# Changes to a minibinder against TnpV

The target is the TnpV protein from Ruminococcus.

Target sequence: MSESREKALLATYGEWGTRYRRYLIDHDKEKYYTLLSAGEFFNYITEINMKAEHLYDKTVRDLEAKKQITTELKKSDPNLWQNKMNAIEKQAEEFVLRMMILSEK

Starting binder sequence: MSEKEKIEKYEELKKKIEILIKELKEKGFSEKEIKRFESIMKKALNNGNLKNVEDVIEDIKFYPEEER

In silico complex, binder last:
């Protein structure tokens, strides 16, 4: 049941949008109510989700370039490539979450 | 959407709101939260944007019970 509800939230709002919706409910409930009352909540959250997805993809690409994580590395040492990718993906995730909260405050 | 379809959708959404309010009471939500959600849903319905009303109703169904 909570898994089914989580899947519905992810399908409705996206991963980043679902996280930001929960942030509003926990930390800025009046903004949550205001957006719902205005009929703007879905568009607001889904726009944030789309912006976050774009920022995440860009951040991963920038970190790949900065840390020289290449297709040649993937071919020659796939385990090292995966470890490096996991690290930058985590870093990108943390960056996007911070930016999402700061820019929407 | 034809005028007849809009009226039918409006009445359908009114019933969904009543059902959701009953469900929130059964789940033990506070009267303050229930009144807030009822006001939100009814205001959205009266504004006439039926798709957004549907979206509001569905979002409130996702509202976590542990967030009292």
């Amino acid at each position: 049941m909570s898994e089914s509800r989580e899947k519905a939230l992810l399908a409705t709002y996206g991963e980043w949008g679902t996280r930001y919706r929960r942030y509003l409910i926990d930390h800025d409930k009046e903004k949550y109510y205001t957006l719902l009352s205005a009929g703007e909540f879905f568009n607001y959250i889904t726009e944030i989700n789309m912006k976050a997805e774009h920022l995440y993809d860009k951040t991963v690409r920038d970190l790949e370039a900065k840390k020289q994580i290449t297709t040649e590395l993937k071919k020659s040492d796939p385990n090292l490539w995966q470890n490096k990718m996991n690290a930058i993906e985590k870093q990108a995730e943390e960056f996007v979450l911070r930016m999402m909260i700061l820019s929407e405050k | 959407m034809s005028e007849k379809e809009k009226i039918e959708k409006y009445e359908e959404l009114k019933k969904k709101i009543e059902i959701l309010i009953k469900e929130l009471k059964e789940k033990g939500f506070s009267e303050k939260e229930i009144k807030r959600f009822e006001s939100i849903m009814k205001k959205a319905l009266n504004n006439g944007n039926l798709k957004n009303v549907e979206d509001v109703i569905e979002d409130i169904k996702f509202y976590p019970e542990e967030e009292r």

All structures and binding effects described here come from computation rather than experiment.

## Round 1: R36K

R36K, in the binder's second helix, underperforms the starting design in silico. Lysine keeps the positive charge but offers fewer hydrogen-bonding groups. Neither version is placed reliably on the target, so contacts cannot explain the difference. The starting design remains the template, the best design so far and the basis for the next change.

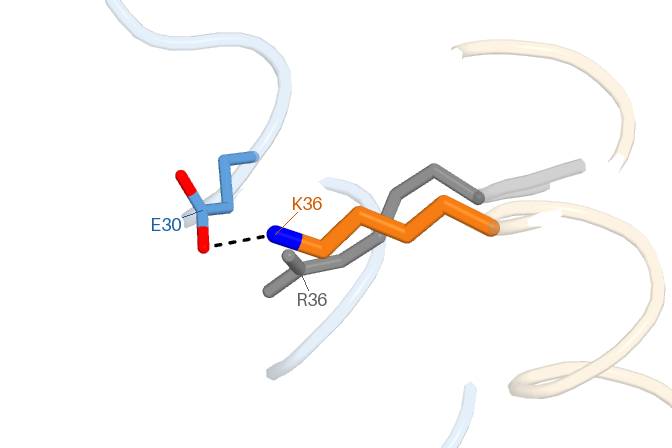
R36K near target E30, with the old binder laid onto the new pose, the old side chain in gray, the new one in orange and target residues in blue. The close-ups each come from a single predicted structure, whose polar contacts are dashed; the text follows the consensus of the predictions, so the two can differ.

## Round 2: I40R and D55H

With I40R in helix 2 and D55H in helix 3, predicted binding is reduced. The pair replaces a hydrophobic side chain with a cation and removes an acid. The binding mode stays uncertain, and the template is kept.

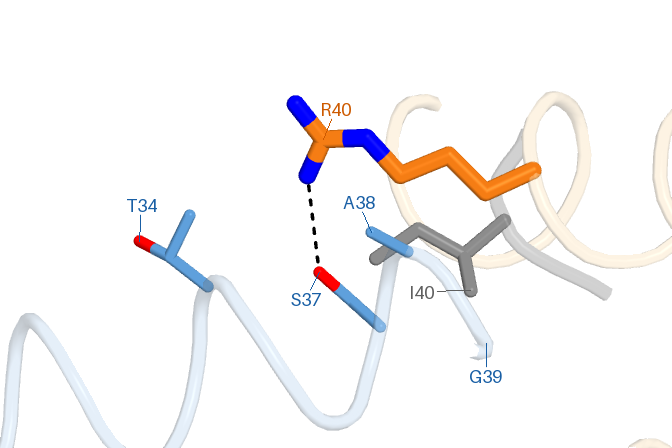
I40R near target T34, S37, A38 and G39, with the old binder laid onto the new pose.

## Round 3: F62L

F62L, in helix 3, is expected to hurt binding. An aromatic ring gives way to a smaller aliphatic group, but there is no dependable model of the complex to interpret. The change is dropped.

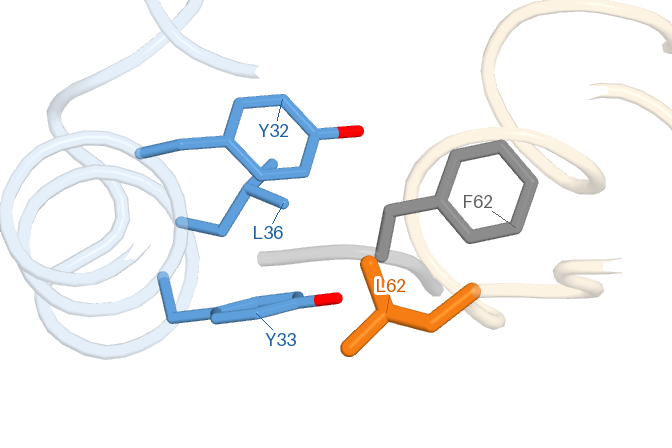
F62L near target Y32, Y33 and L36, with the old binder superposed on the new pose.

## Round 4: V56A and D59V

Predicted affinity falls with V56A and D59V. These helix 3 changes trim one hydrophobic side chain and replace an acid with another hydrophobic one. Their contacts are unresolved, and neither is retained.

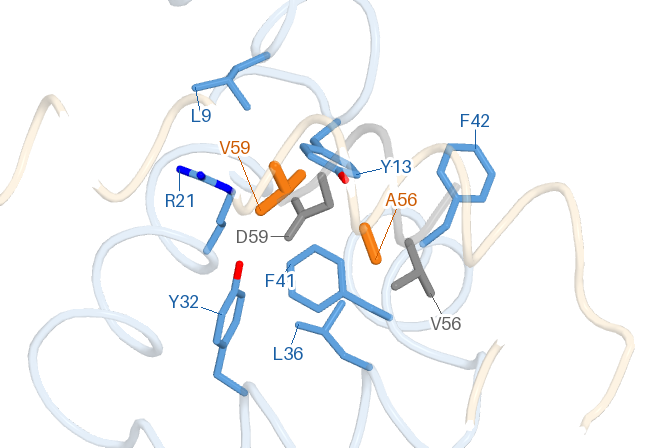
V56A and D59V with nearby target residues, including Y13, R21, Y32, L36 and F41.

## Round 5: F37K

F37K underperforms the template in silico. It puts a flexible, charged side chain in place of a ring on helix 2. Lost hydrophobic packing is a possible cause, though the placement is too uncertain to show it. F37 stays.

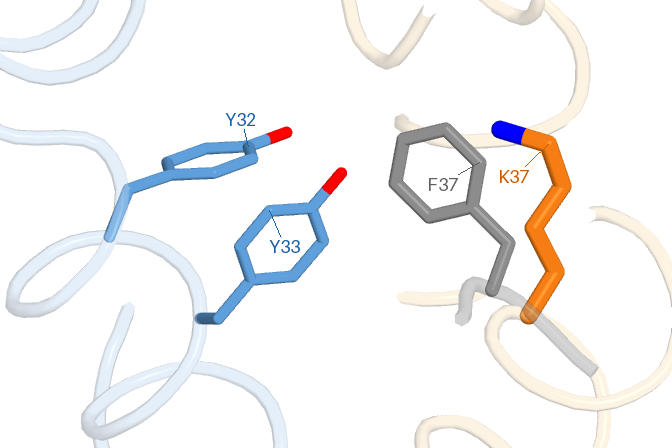
F37K beside target Y32 and Y33.

## Round 6: N52Q and F62P

Together, N52Q and F62P reduce predicted binding. The first lengthens an amide in helix 3, and the second introduces proline, which tends to disrupt helices. No trustworthy interface emerges to support an explanation, and both are discarded.

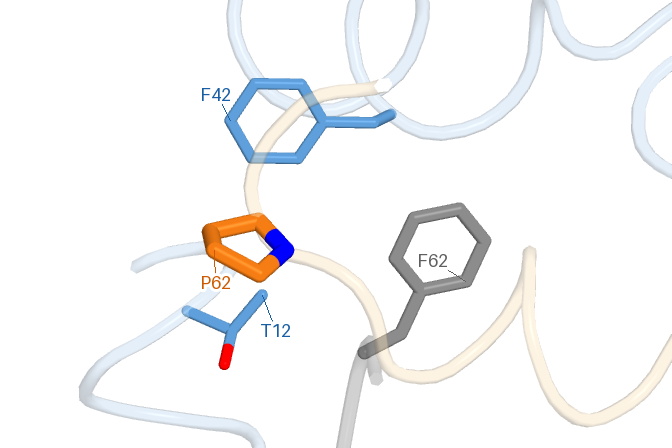
F62P near target T12 and F42, with the old binder laid onto the new pose.

## Round 7: F62N and E66Q

F62N with E66Q is expected to hurt binding. Helix 3 trades a ring and a negative charge for neutral amides. The binder still has no settled position on the target, so the cause is unclear and the template stands.

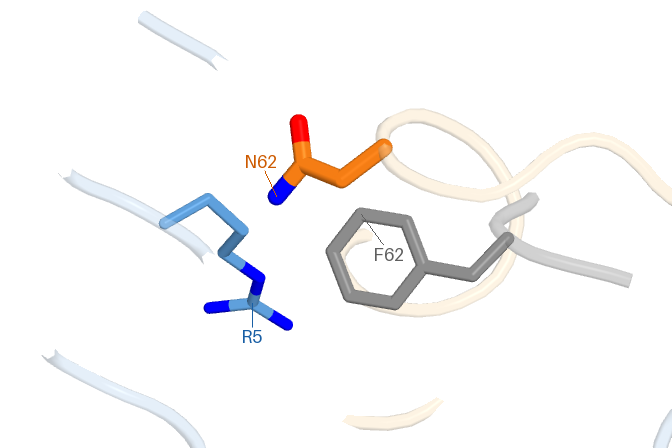
F62N near target R5, with the old binder superposed on the new pose.

## Round 8: N52S and D59E

With N52S and D59E, both in helix 3, predicted binding is improved. The model now gives a defined interface. Binder E59 forms a salt bridge with target R21, hydrogen bonds to target Y13 and Y32, and lies against R21, Y32, L36 and F41. Binder S52 only grazes target G39.

Glutamate is one methylene longer than aspartate, which plausibly lets its carboxylate reach these polar partners while its stem meets the hydrophobic ones. The contacts point toward D59E, but the two changes are not tested apart. Both enter the template.

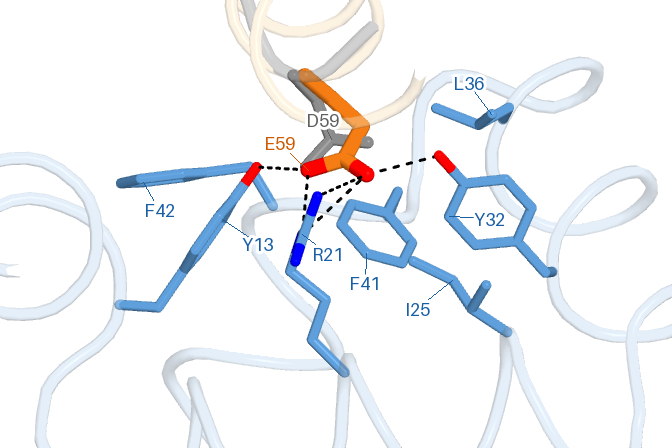
D59E among target residues including Y13, R21, Y32, L36 and F41.

## Round 9: E59R and E66D

Predicted affinity falls sharply with E59R and E66D, and the defined binding mode is lost. In the template, binder E59 pairs with target R21, while binder E66, further along helix 3, forms salt bridges with target R5, R21 and R22. Arginine at 59 would bring like charges together, and the shorter aspartate at 66 may not reach its partners. Either could be responsible, and both glutamates are kept.

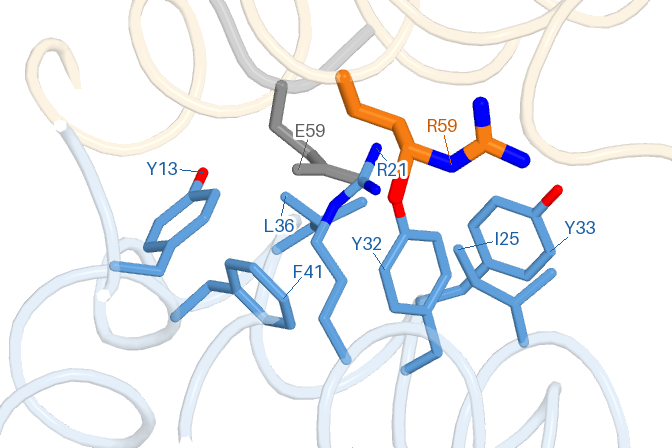
E59R with target residues including Y13, R21, Y32 and F41.

## Round 10: E59W and E66D

E59W with E66D underperforms in silico by a wide margin, again leaving no reliable placement. Tryptophan is bulky and cannot replace the carboxylate that links the binder to target Y13, R21 and Y32. Because E66D is shared with the previous round, the loss cannot be assigned to position 59 alone. The template is unaltered.

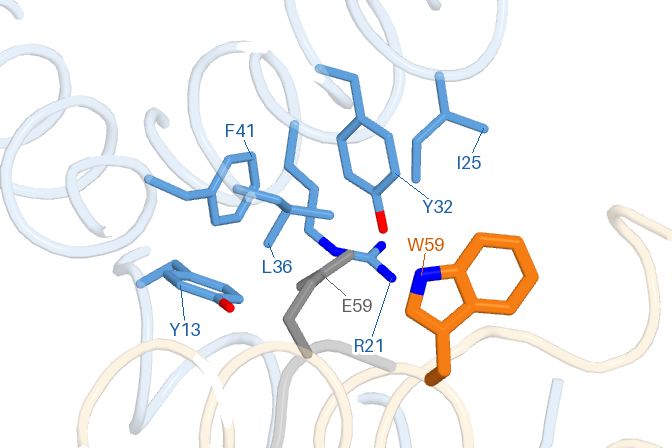
E59W near target Y13, R21, Y32 and F41, with the variant laid onto the earlier design's pose.

## Round 11: F62L

F62L, now made alongside S52 and E59, outperforms the template in silico and is carried forward. Binder F62 rests against target A8, L9, T12 and Y13, with a backbone hydrogen bond to R5. Leucine's packing narrows to L9, and the backbone hydrogen bond goes to R21 instead. Binder P64 also gains contact with target I25.

The smaller side chain may let helix 3 settle differently, though the contacts do not fully explain the gain. The same change is unfavorable in round 3, so its effect appears to depend on the surrounding sequence.

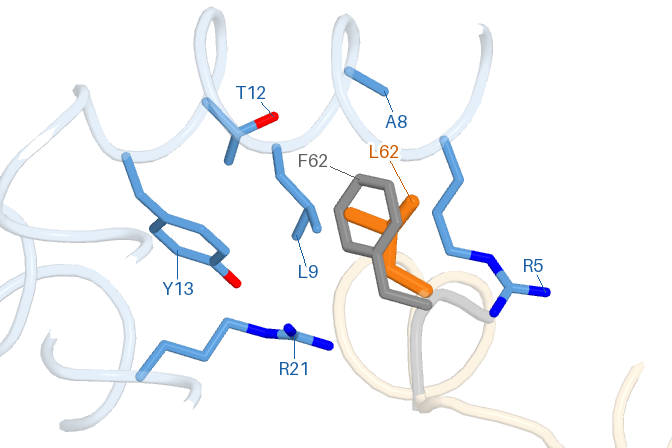
F62L beside target R5, A8, L9, T12, Y13 and R21.

## Round 12: E58Y and P64E

Predicted affinity rises substantially with E58Y and P64E in helix 3. Binder E58 has no persistent target contact, whereas Y58 both lies against target T12 and hydrogen bonds to it. Tyrosine suits threonine, offering a ring for its methyl group and a hydroxyl for polar pairing. E64 gives up proline's contact with target I25 and gains none, but removing proline may steady the end of the helix.

Contacts also shift elsewhere. On helix 2, binder E33 gains a salt bridge with target K29 and packing against Y33, and binder R36 pairs with target E30. Binder L62 loses its backbone hydrogen bond to target R21, and binder E67 leaves target I25. The benefit cannot be divided between the two changes, and both join the template.

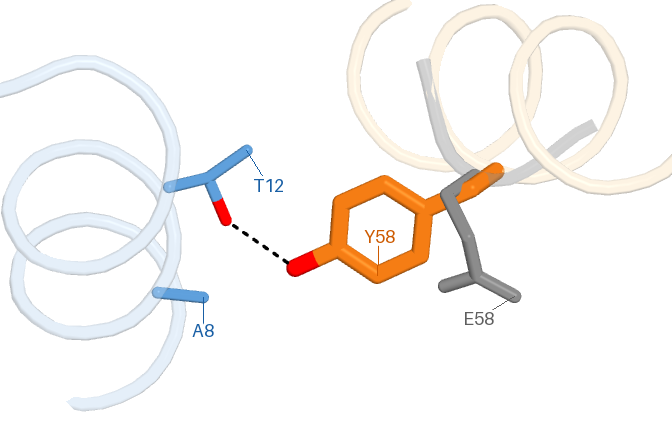
E58Y next to target A8 and T12.

## Round 13: K43H and E65F

K43H and E65F together reduce predicted binding. Binder K43, on helix 2, lies along target S37 and hydrogen bonds to both its side chain and its backbone, while the shorter histidine makes only marginal contact. On helix 3, F65 touches target R5 as E65 does, but without a complementary charge. The lost hydrogen bonds are a plausible cause, although neither change is isolated. Both are set aside.

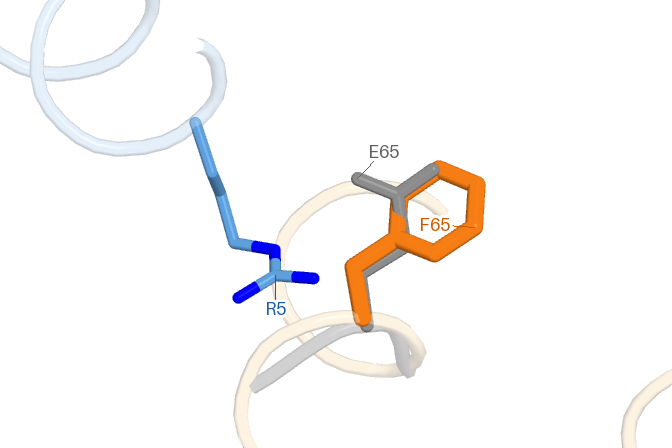
E65F beside target R5.

## Round 14: E12K and K42Q

Predicted binding is essentially unchanged by E12K in helix 1 and K42Q in helix 2. Neither position engages the target consistently before or after, which probably explains why altering their charges matters little. The template is retained.

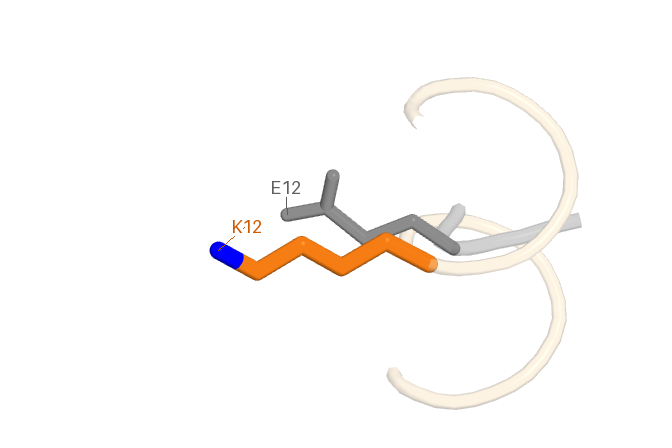
E12K, with no target residue close enough to be drawn.

## Round 15: S39A and M41L

S39A with M41L performs about as well as the template in silico. These conservative helix 2 changes involve side chains that make no lasting target contact in either form. They are not adopted.

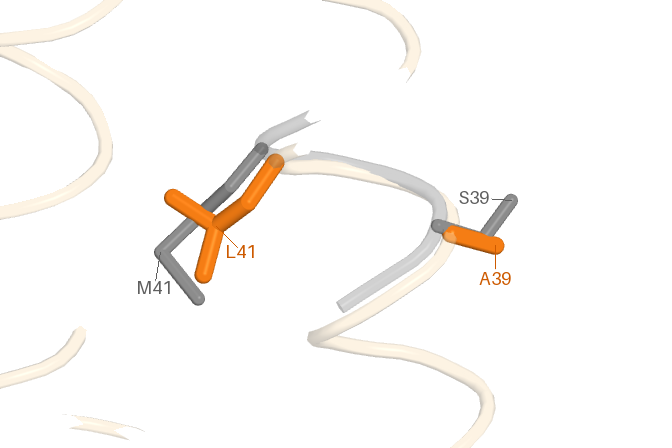
S39A and M41L, with no target residue near enough to be shown.

## Round 16: D55H and L62F

D55H and L62F leave predicted affinity about level. In helix 3, H55 reaches target F42, where D55 has no regular partner. F62 extends leucine's contact with target L9 to R5, A8, T12 and Y13, but binder Y58 loses its hydrogen bond to target T12. Gains and losses may cancel, so a broader contact surface need not improve predicted binding. The template stays as it is.

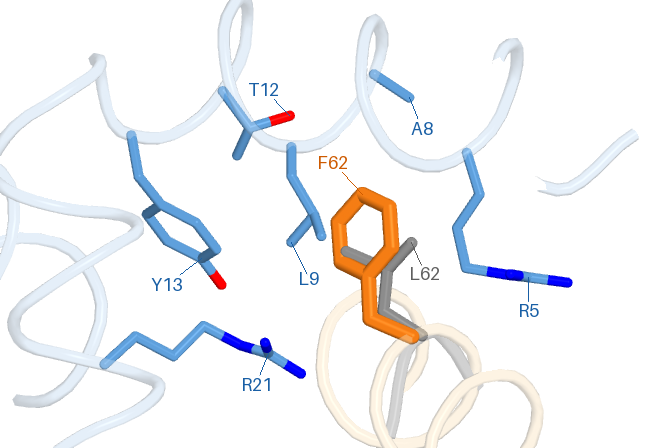
L62F beside target R5, A8, L9, T12, Y13 and R21.

## The final design

The best design is the round 12 template, carrying N52S, E58Y, D59E, F62L and P64E. It far outperforms the starting design in silico, and its interface is predicted with confidence.

Final binder sequence: MSEKEKIEKYEELKKKIEILIKELKEKGFSEKEIKRFESIMKKALNNGNLKSVEDVIYEIKLYEEEER

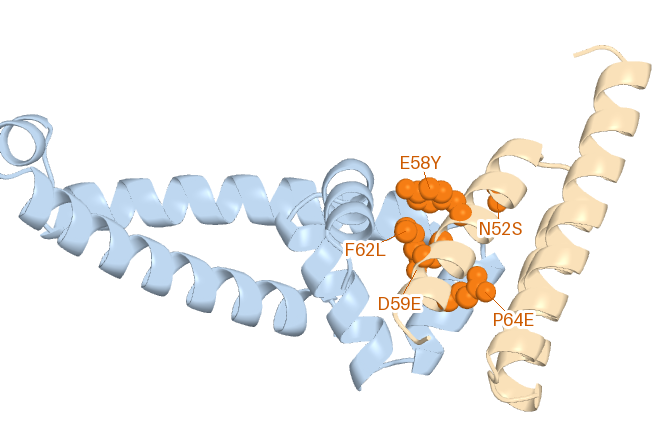
The final complex, with the target in pale blue, the binder in pale orange and side chains that differ from the start as orange spheres.

## What the predictions favor against TnpV

The predictions favor long acidic side chains on and just after helix 3, facing the target's arginines. Binder E59 engages target R21, Y13 and Y32, E66 pairs with R21 and R22, and E67 pairs with R22. Around these, the modelled interface uses binder Y58 against target T12, a hydrophobic residue at 62 against L9, and Y63 against I25, K29 and Y32. Leucine is preferred at 62 in one context, while phenylalanine is tolerated in another.

Helix 2 supplies the rest of the interface. Binder E33 and R36 complement target K29 and E30, hydrophobic F37 and I40 cover the patch spanning target Y32, Y33 and L36, and the long K43 hydrogen bonds to target S37. These roles rest mainly on modelled contacts rather than isolated changes.

The predictions argue against arginine or tryptophan at 59 combined with aspartate at 66, and against histidine at 43 combined with phenylalanine at 65. Binder R68 sits near the like charge of target R5, a possible liability that is untested. The changes tried at binder positions 12, 39, 41 and 42, which lack stable target contacts, offer no predicted gain.